Student: The target is a GFA family protein from Pseudomonas: MTHSITTTGSCRCGAVAFELRAEPIITSACHCTGCQKMAASAFSLTALVLAEHFVLTRGTPVTGGLRGATRHLFCPDCLTWVFTRPDGNDTVIGVRSTLLENPERFRPFMETWTSEKLSWAATGAAHSFERFPEPHEYAALAEKYSQH

The starting design is an 86-residue minibinder: GEEEEEQLDFYLALMLAMALMIEDREKRKEFIEMFIRFIYEELKKLKESGASEEKIKKFKKRAKRVLRFFEGESPRAKEAIKELEQ

The predicted pose of the binder on its target:
Amino acid sequence: MTHSITTTGSCRCGAVAFELRAEPIITSACHCTGCQKMAASAFSLTALVLAEHFVLTRGTPVTGGLRGATRHLFCPDCLTWVFTRPDGNDTVIGVRSTLLENPERFRPFMETWTSEKLSWAATGAAHSFERFPEPHEYAALAEKYSQH
Amino acid sequence: GEEEEEQLDFYLALMLAMALMIEDREKRKEFIEMFIRFIYEELKKLKESGASEEKIKKFKKRAKRVLRFFEGESPRAKEAIKELEQ
Repeated sequence: MTHSITTTGSCRCGAVAFELRAEPIITSACHCTGCQKMAASAFSLTALVLAEHFVLTRGTPVTGGLRGATRHLFCPDCLTWVFTRPDGNDTVIGVRSTLLENPERFRPFMETWTSEKLSWAATGAAHSFERFPEPHEYAALAEKYSQH
Repeated sequence: GEEEEEQLDFYLALMLAMALMIEDREKRKEFIEMFIRFIYEELKKLKESGASEEKIKKFKKRAKRVLRFFEGESPRAKEAIKELEQ
């Protein structure tokens, strides 16, 4: 039996706030060098959610970062990278996991691009990929995550 | 059945989500090419299993919806869309 869960999150300064109305589909870390630069960190962290479960409750994020098929949304005041979405598609949103309340709940379940990982960076993720999972692997991981 | 169709739709949505969250354009192209191979393999399975023309047409329509997000950055996606339109 699945219960609806509401979790809140915000940028560093609080000007942009949001809530999740369901558990993420999956949580992940990406080690690629692009994510290292974008996050200014050893890796980026994502809680993947259905867009219908993500609700902005305060502020209006602005587009920033790398332009392309995806749009990265930031707080206009503190420049926290808050989420990423497909341009022109509102099916899913990738939220920065550590912006959520109780971020320990959102440890990365999988990690990608470990071929570019900094040798000293560890995520504790249960499932590691040198690049990315195949389609059936990703679906199976999302299913496993829903049951954790 | 309807359950298999719904599961395939979920797979396509997950693949779109994953491809769009890959920051590096070249790495995203790599993933899209693998996704295209996946589409053709699934289409082949449908045809070989004797799936109806309606089911095949529906699968093609959904696959093209996903590929269109990448056609500006993937020549392989452009070609796949044209091939699926036949």

Where do they meet?

Tutor: Binder helix 1 lies across target strand residues L48 and V92 and helical residues Y138 and A139, with binder L20 against target T70 and P86. Helix 2 covers the target's F132 to P135, and its K27 and E30 form salt bridges with target E116 and R131. Every structure and binding verdict here is computed, not measured. Each design modifies the best one so far, the parent.

Student: Is the predicted effect of F69Q on affinity positive, negative, or null?

Tutor: Null. In binder helix 3, F69 rests on target N89, while glutamine only grazes that loop. The ring's contact seems to count for little here. The parent stays.

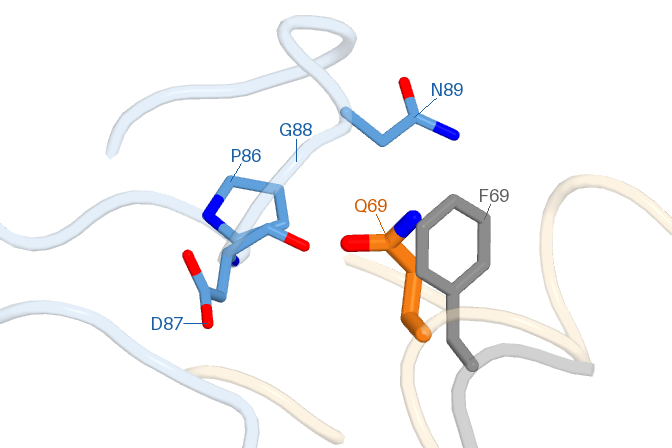
F69Q beside target P86 to N89, with the old side chain gray, the new one orange and target residues blue. In every panel, a dashed line is a polar contact in that particular model; the text goes by what most predictions agree on, which may be fewer bonds.

Student: Say what L20I does to the interaction.

Tutor: It tightens it, in the prediction. Isoleucine keeps target T70 and P86 and adds R85 and V92, while binder L16 gains P86 and binder M18 loses F132. Branching nearer the backbone probably fits this patch better in this pose. This becomes the parent.

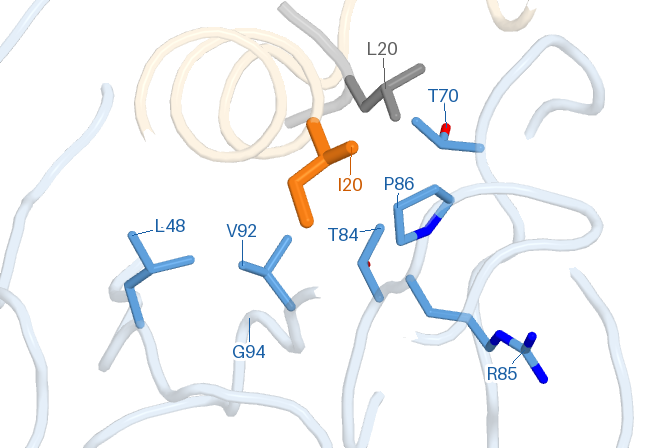
L20I among target T70, R85, P86 and V92.

Student: I'm thinking about Y11F, M18I, I20L and Y40F. Worth it?

Tutor: Probably not; binding is predicted to fall. Binder L20 gives up target R85 and V92, and F11 lacks the hydroxyl that bonded to the backbone of target P135 and H136. I18 still meets target Y138, and position 40 stays off the interface. Undoing the previous gain is a plausible cause, but it isn't isolated.

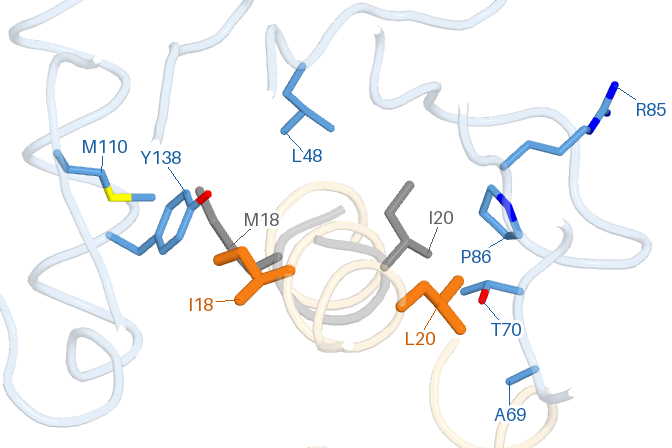
I20L and M18I with target L48, T70, P86 and Y138.

Student: What about Y11F, A13D, A17G and M34S: positive, negative, or null?

Tutor: Strongly positive, by prediction, so all four carry forward. Binder D13 hydrogen-bonds to target T91 and packs against L50 and V92. S34 keeps target F132 and swaps methionine's wider packing for a hydrogen bond to E134. F11 still sits on target P135 and A139. Glycine at 17 may let helix 1 settle closer, since binder I20 adds target T84 and I93, and binder L14's backbone bonds to Y138. The credit belongs to the set.

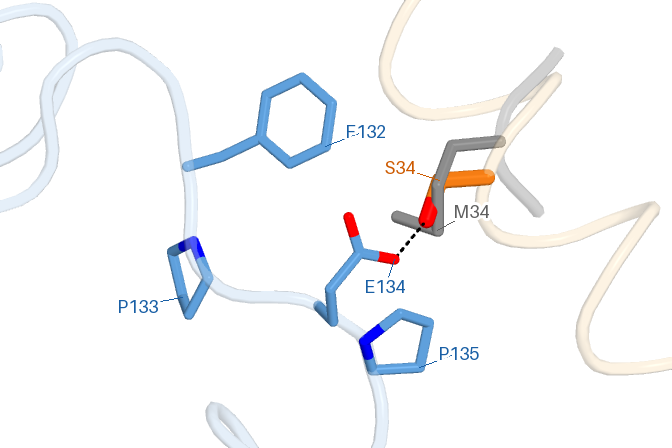
M34S beside target F132 to P135.

Student: What do D13V, I22W, R28N and E42Y do to the interaction?

Tutor: They are predicted to loosen it. Binder W22, in a loop, gains target C30, T112, W113 and F132, but V13 cannot hydrogen-bond to T91 and also loses L50. Positions 28 and 42 go from faint contact to nothing steady. The added bulk apparently fails to repay the losses, so the parent stands.

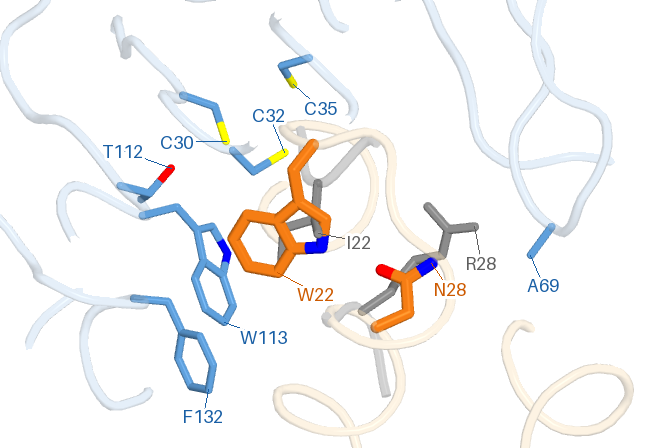
I22W and R28N with target C30, A69, T112, W113 and F132.

Student: Are L14Y, E30I and E73L worth making?

Tutor: Probably not; predicted binding drops sharply, and no reliable pose emerges. In the parent, L14 fits against target Y138, A139 and A142, E30 pairs with target R131, and E73 bonds to the backbone of target A69. Tyrosine may crowd the first spot, and hydrocarbon side chains cannot replace those two polar links.

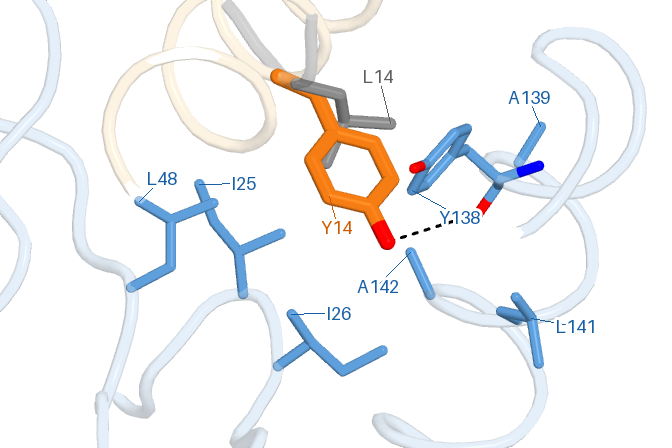
L14Y near target I25, L48, Y138 and A142.

Student: Which way does affinity go with F11L, I20M, E23I and E30I?

Tutor: Down, in the model, and the binder docks differently. L11 moves from target P135 and A139 to A69, and M20 leaves the patch around P86 for Y138. I23 loses the hydrogen bond to target H72, and I30 the salt bridge to R131. Those glutamates may help orient the binder.

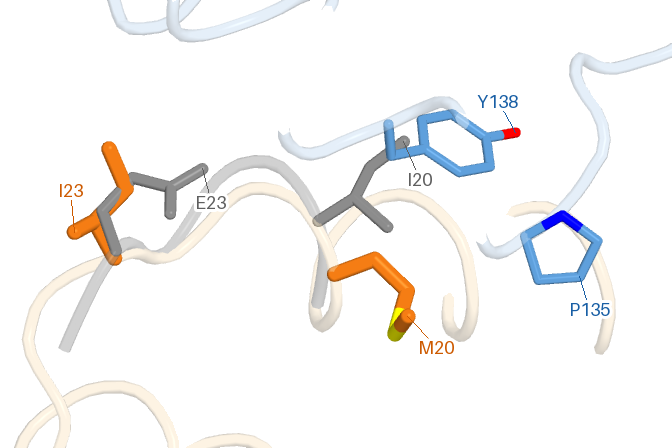
I20M and E23I near target P135 and Y138, with the old binder overlaid on the new pose.

Student: Say what F11W, L14M, G17Q and I20H do.

Tutor: They loosen the predicted interaction greatly, leaving no dependable pose. All lie on helix 1's binding face. Glutamine needs room beside target L48 and V92 that glycine does not, and histidine brings polarity where isoleucine was closely packed. Crowding is a reasonable guess.

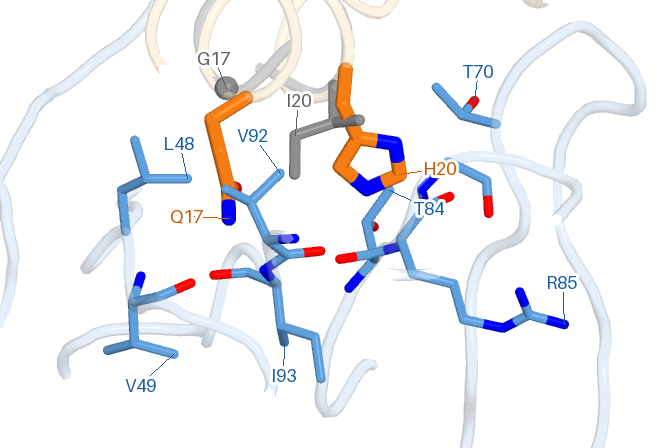
I20H and G17Q overlaid on the parent's pose, near target L48, P86 and V92.

Student: Would I20Y, M21Y, K27I and F31V pay off?

Tutor: Probably not; a large loss is predicted, again without a trustworthy pose. Two tyrosines must fit where binder I20 meets target P86 and M21 meets T46. K27I removes the salt bridge to target E116, and F31V shrinks the side chain against F132. Any of these could contribute.

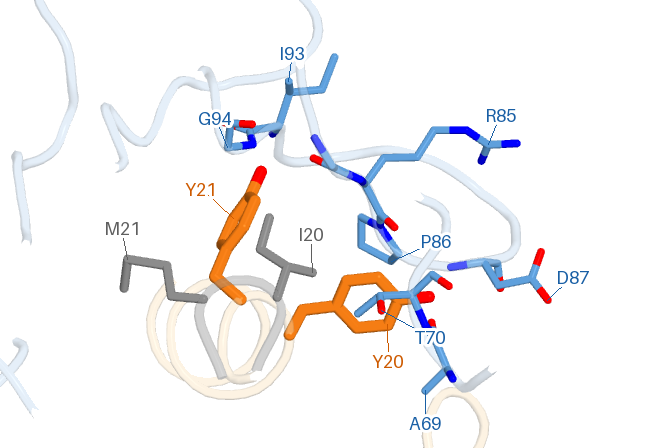
I20Y and M21Y overlaid on the parent's pose, near target T70, T84, P86 and I93.

Student: F10L, I20L and S34A: positive, negative, or null?

Tutor: Negative, as computed. Binder L10 no longer reaches target I25, and L20 sheds T84 and I93. A34 touches target P135 but has no hydroxyl for E134. Binder F11 and L14 also lose A139. Several modest losses seem to add up, and the parent stays.

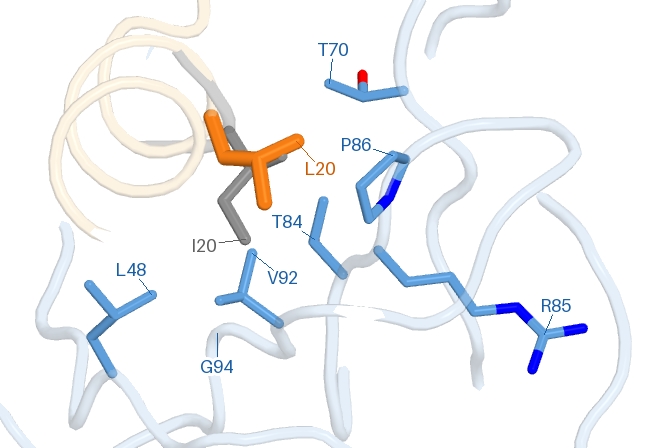
I20L among target T70, T84, P86 and V92.

Student: What does E42S do to the interaction?

Tutor: Nothing notable; the predicted interaction holds. Binder E42 only brushes target H136, and serine makes no lasting contact. That suggests a peripheral position, and the change isn't kept.

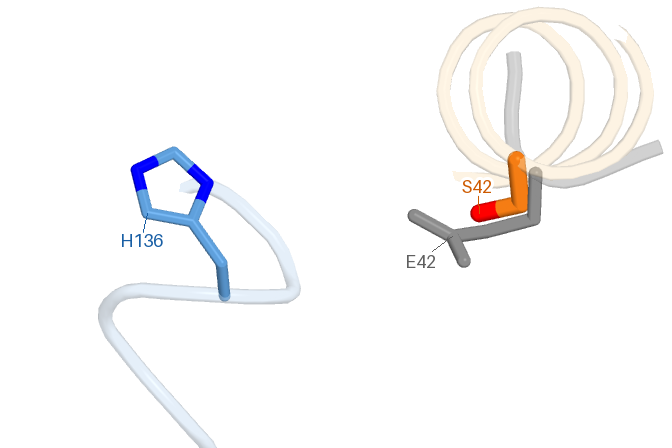
E42S near target H136.

Student: I'm considering L14I, E23R, R25L and E42A. Worth it?

Tutor: Probably not; binding is predicted to fall steeply. Binder R23 loses the bond to target H72 and puts its positive charge near target R96, which likely repels it. L25 cannot keep arginine's bond to the backbone of target R67. I14 retains target Y138 and gains I25 but leaves A139 and A142. A42 has no steady contact.

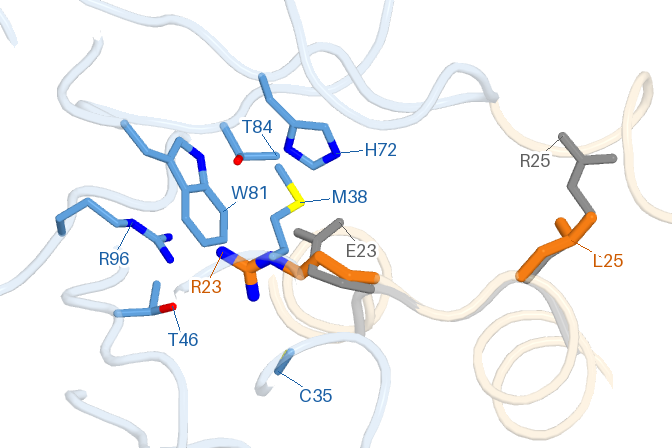
E23R and R25L with target C35, H72, W81 and R96.

Student: What is the effect of L16F, F31N, S34V and F69H on affinity?

Tutor: Strongly negative, in the prediction. Binder F16 keeps target P86 and V92, N31 keeps F132, and H69 gains a bond to the backbone of D87. But V34 cannot bond to target E134, and binder D13 and L14 lose their bonds to T91 and Y138. Those losses may matter, though the contacts don't fully explain so large a drop.

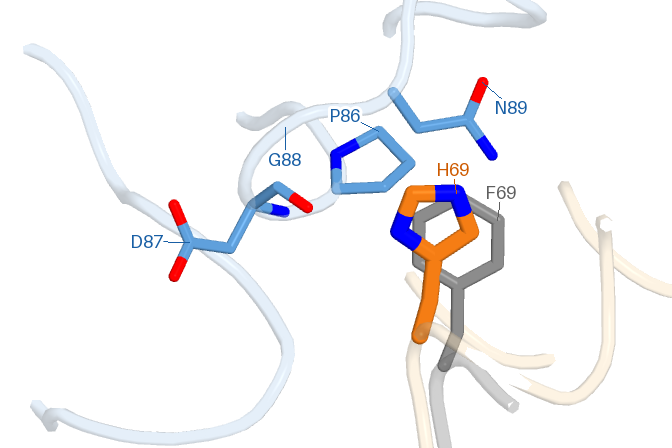
F69H beside target P86 to N89.

Student: Say what L16Q, M18I and I20L do.

Tutor: They tighten the modelled interaction, making a new parent with a shifted pose. Binder Q16 trades packing on target P86 and V92 for a hydrogen bond to N89, which binder D13's backbone also engages. I18 sits on target L48 and Y138, and L20 packs on P86 while its backbone bonds to T70. I20L appeared in two weaker designs, so its value probably depends on its neighbors and the pose.

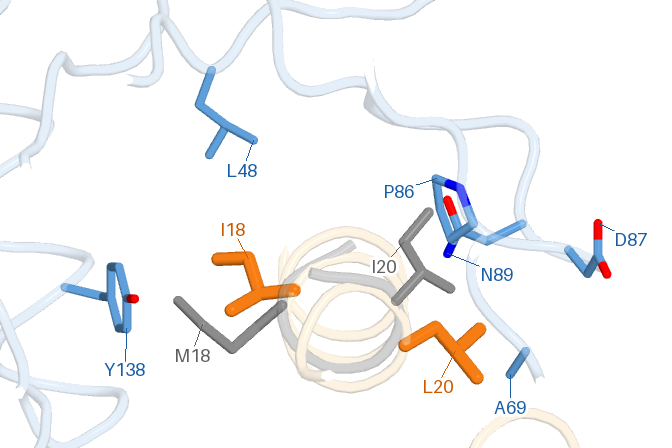
I20L and M18I near target L48, P86 and Y138, with the old binder overlaid on the new pose.

Student: Are F10L, L14I, F35I and E83I worth it?

Tutor: Probably, yes. A gain in binding is predicted, and all four are kept. Binder L14 touched only target V92 after the shift, whereas I14 reaches a hydrophobic cluster of I25, L50 and V92. L10 eases off target L50 and T91, I35 just skims P135, and I83 is off the interface. L14I is the likeliest contributor, though it isn't isolated and also appeared in a much weaker design before the shift.

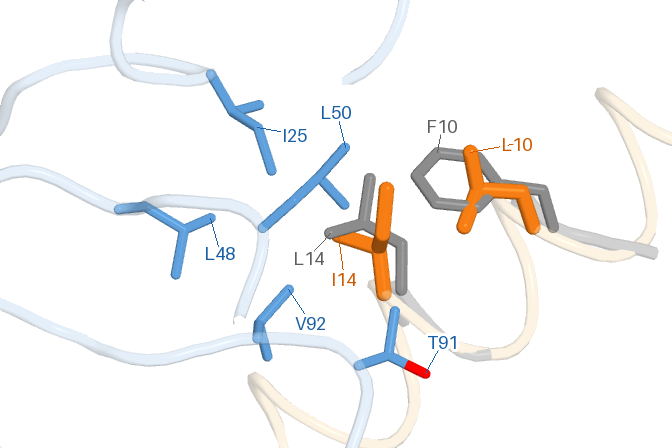
L14I and F10L with target I25, L50, T91 and V92.

Student: I14A, I18L and E23R: positive, negative, or null?

Tutor: Strongly negative by prediction, with a different pose. Binder A14 loses the whole cluster, presumably because it is too short, and L18 keeps target L48 but not Y138. R23 leaves target H72 for a salt bridge with E143 and a bond to S146, which evidently don't compensate.

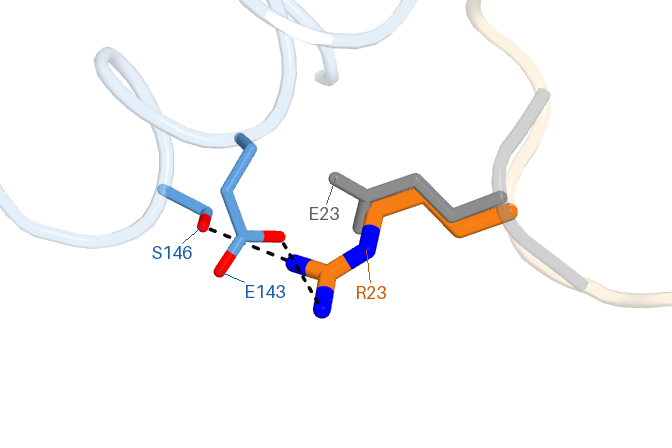
E23R near target E143 and S146, with the old binder overlaid on the new pose.

Student: What do L20Q, E23K, F31M and F69L do to the interaction?

Tutor: They are predicted to loosen it, and the binder relocates. Q20 moves from target T70 and P86 to Y138, and K23 from H72 to E143. M31 loses target F132, and L69 trades G88 for P135. A positive residue at 23 again accompanies a loss, though never as the sole change.

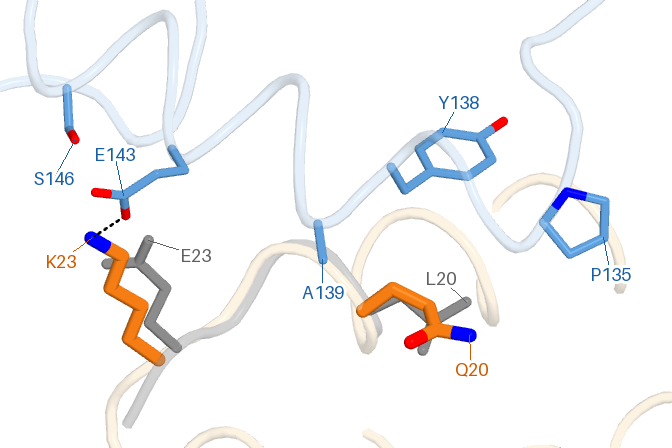
L20Q and E23K near target Y138 and E143, with the old binder overlaid on the new pose.

Student: Which design comes out best, and what does this target want?

Tutor: The one that added F10L, L14I, F35I and E83I. It has a confident modelled interface and is predicted to bind far better than the start: GEEEEEQLDLFLDIMQGIALMIEDREKRKEFIESIIRFIYEELKKLKESGASEEKIKKFKKRAKRVLRFFEGESPRAKEAIKILEQ

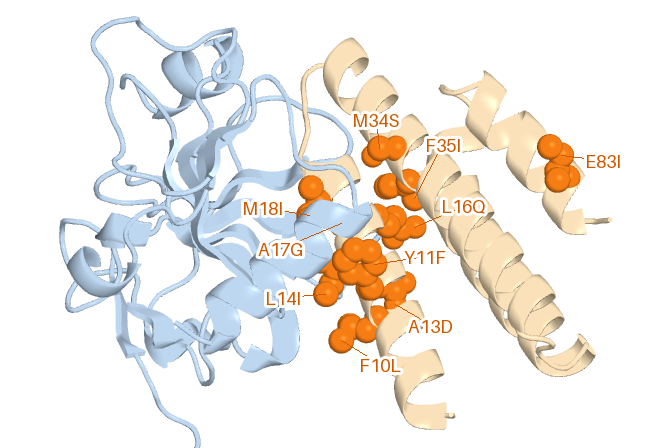
The final complex, with the target pale blue, the binder pale orange and side chains that differ from the start as orange spheres.

Tutor: The predictions favor a mostly hydrophobic face on binder helix 1: F11 and M15 against target P135, I14 among I25, L50 and V92, I18 on L48 and Y138, and L20 and M21 around P86. Position 20 takes leucine or isoleucine, depending on the pose, and 17 is small in every improved design.

Around that face, they favor polar partners: binder D13 and Q16 at target N89, E23 at H72, and salt bridges from binder K27, E30 and R37 to target E116, R131 and E134. On helix 2, binder F31 covers target F132, while a small S34 and the ring of F38 meet P135.

They disfavor designs with bulky rings at binder positions 14, 20 or 21, alanine at 14, a positive charge at 23, or hydrophobic replacements for D13, E23, K27 and E30. Those warnings all come from combined changes, so each is an inference about the individual position.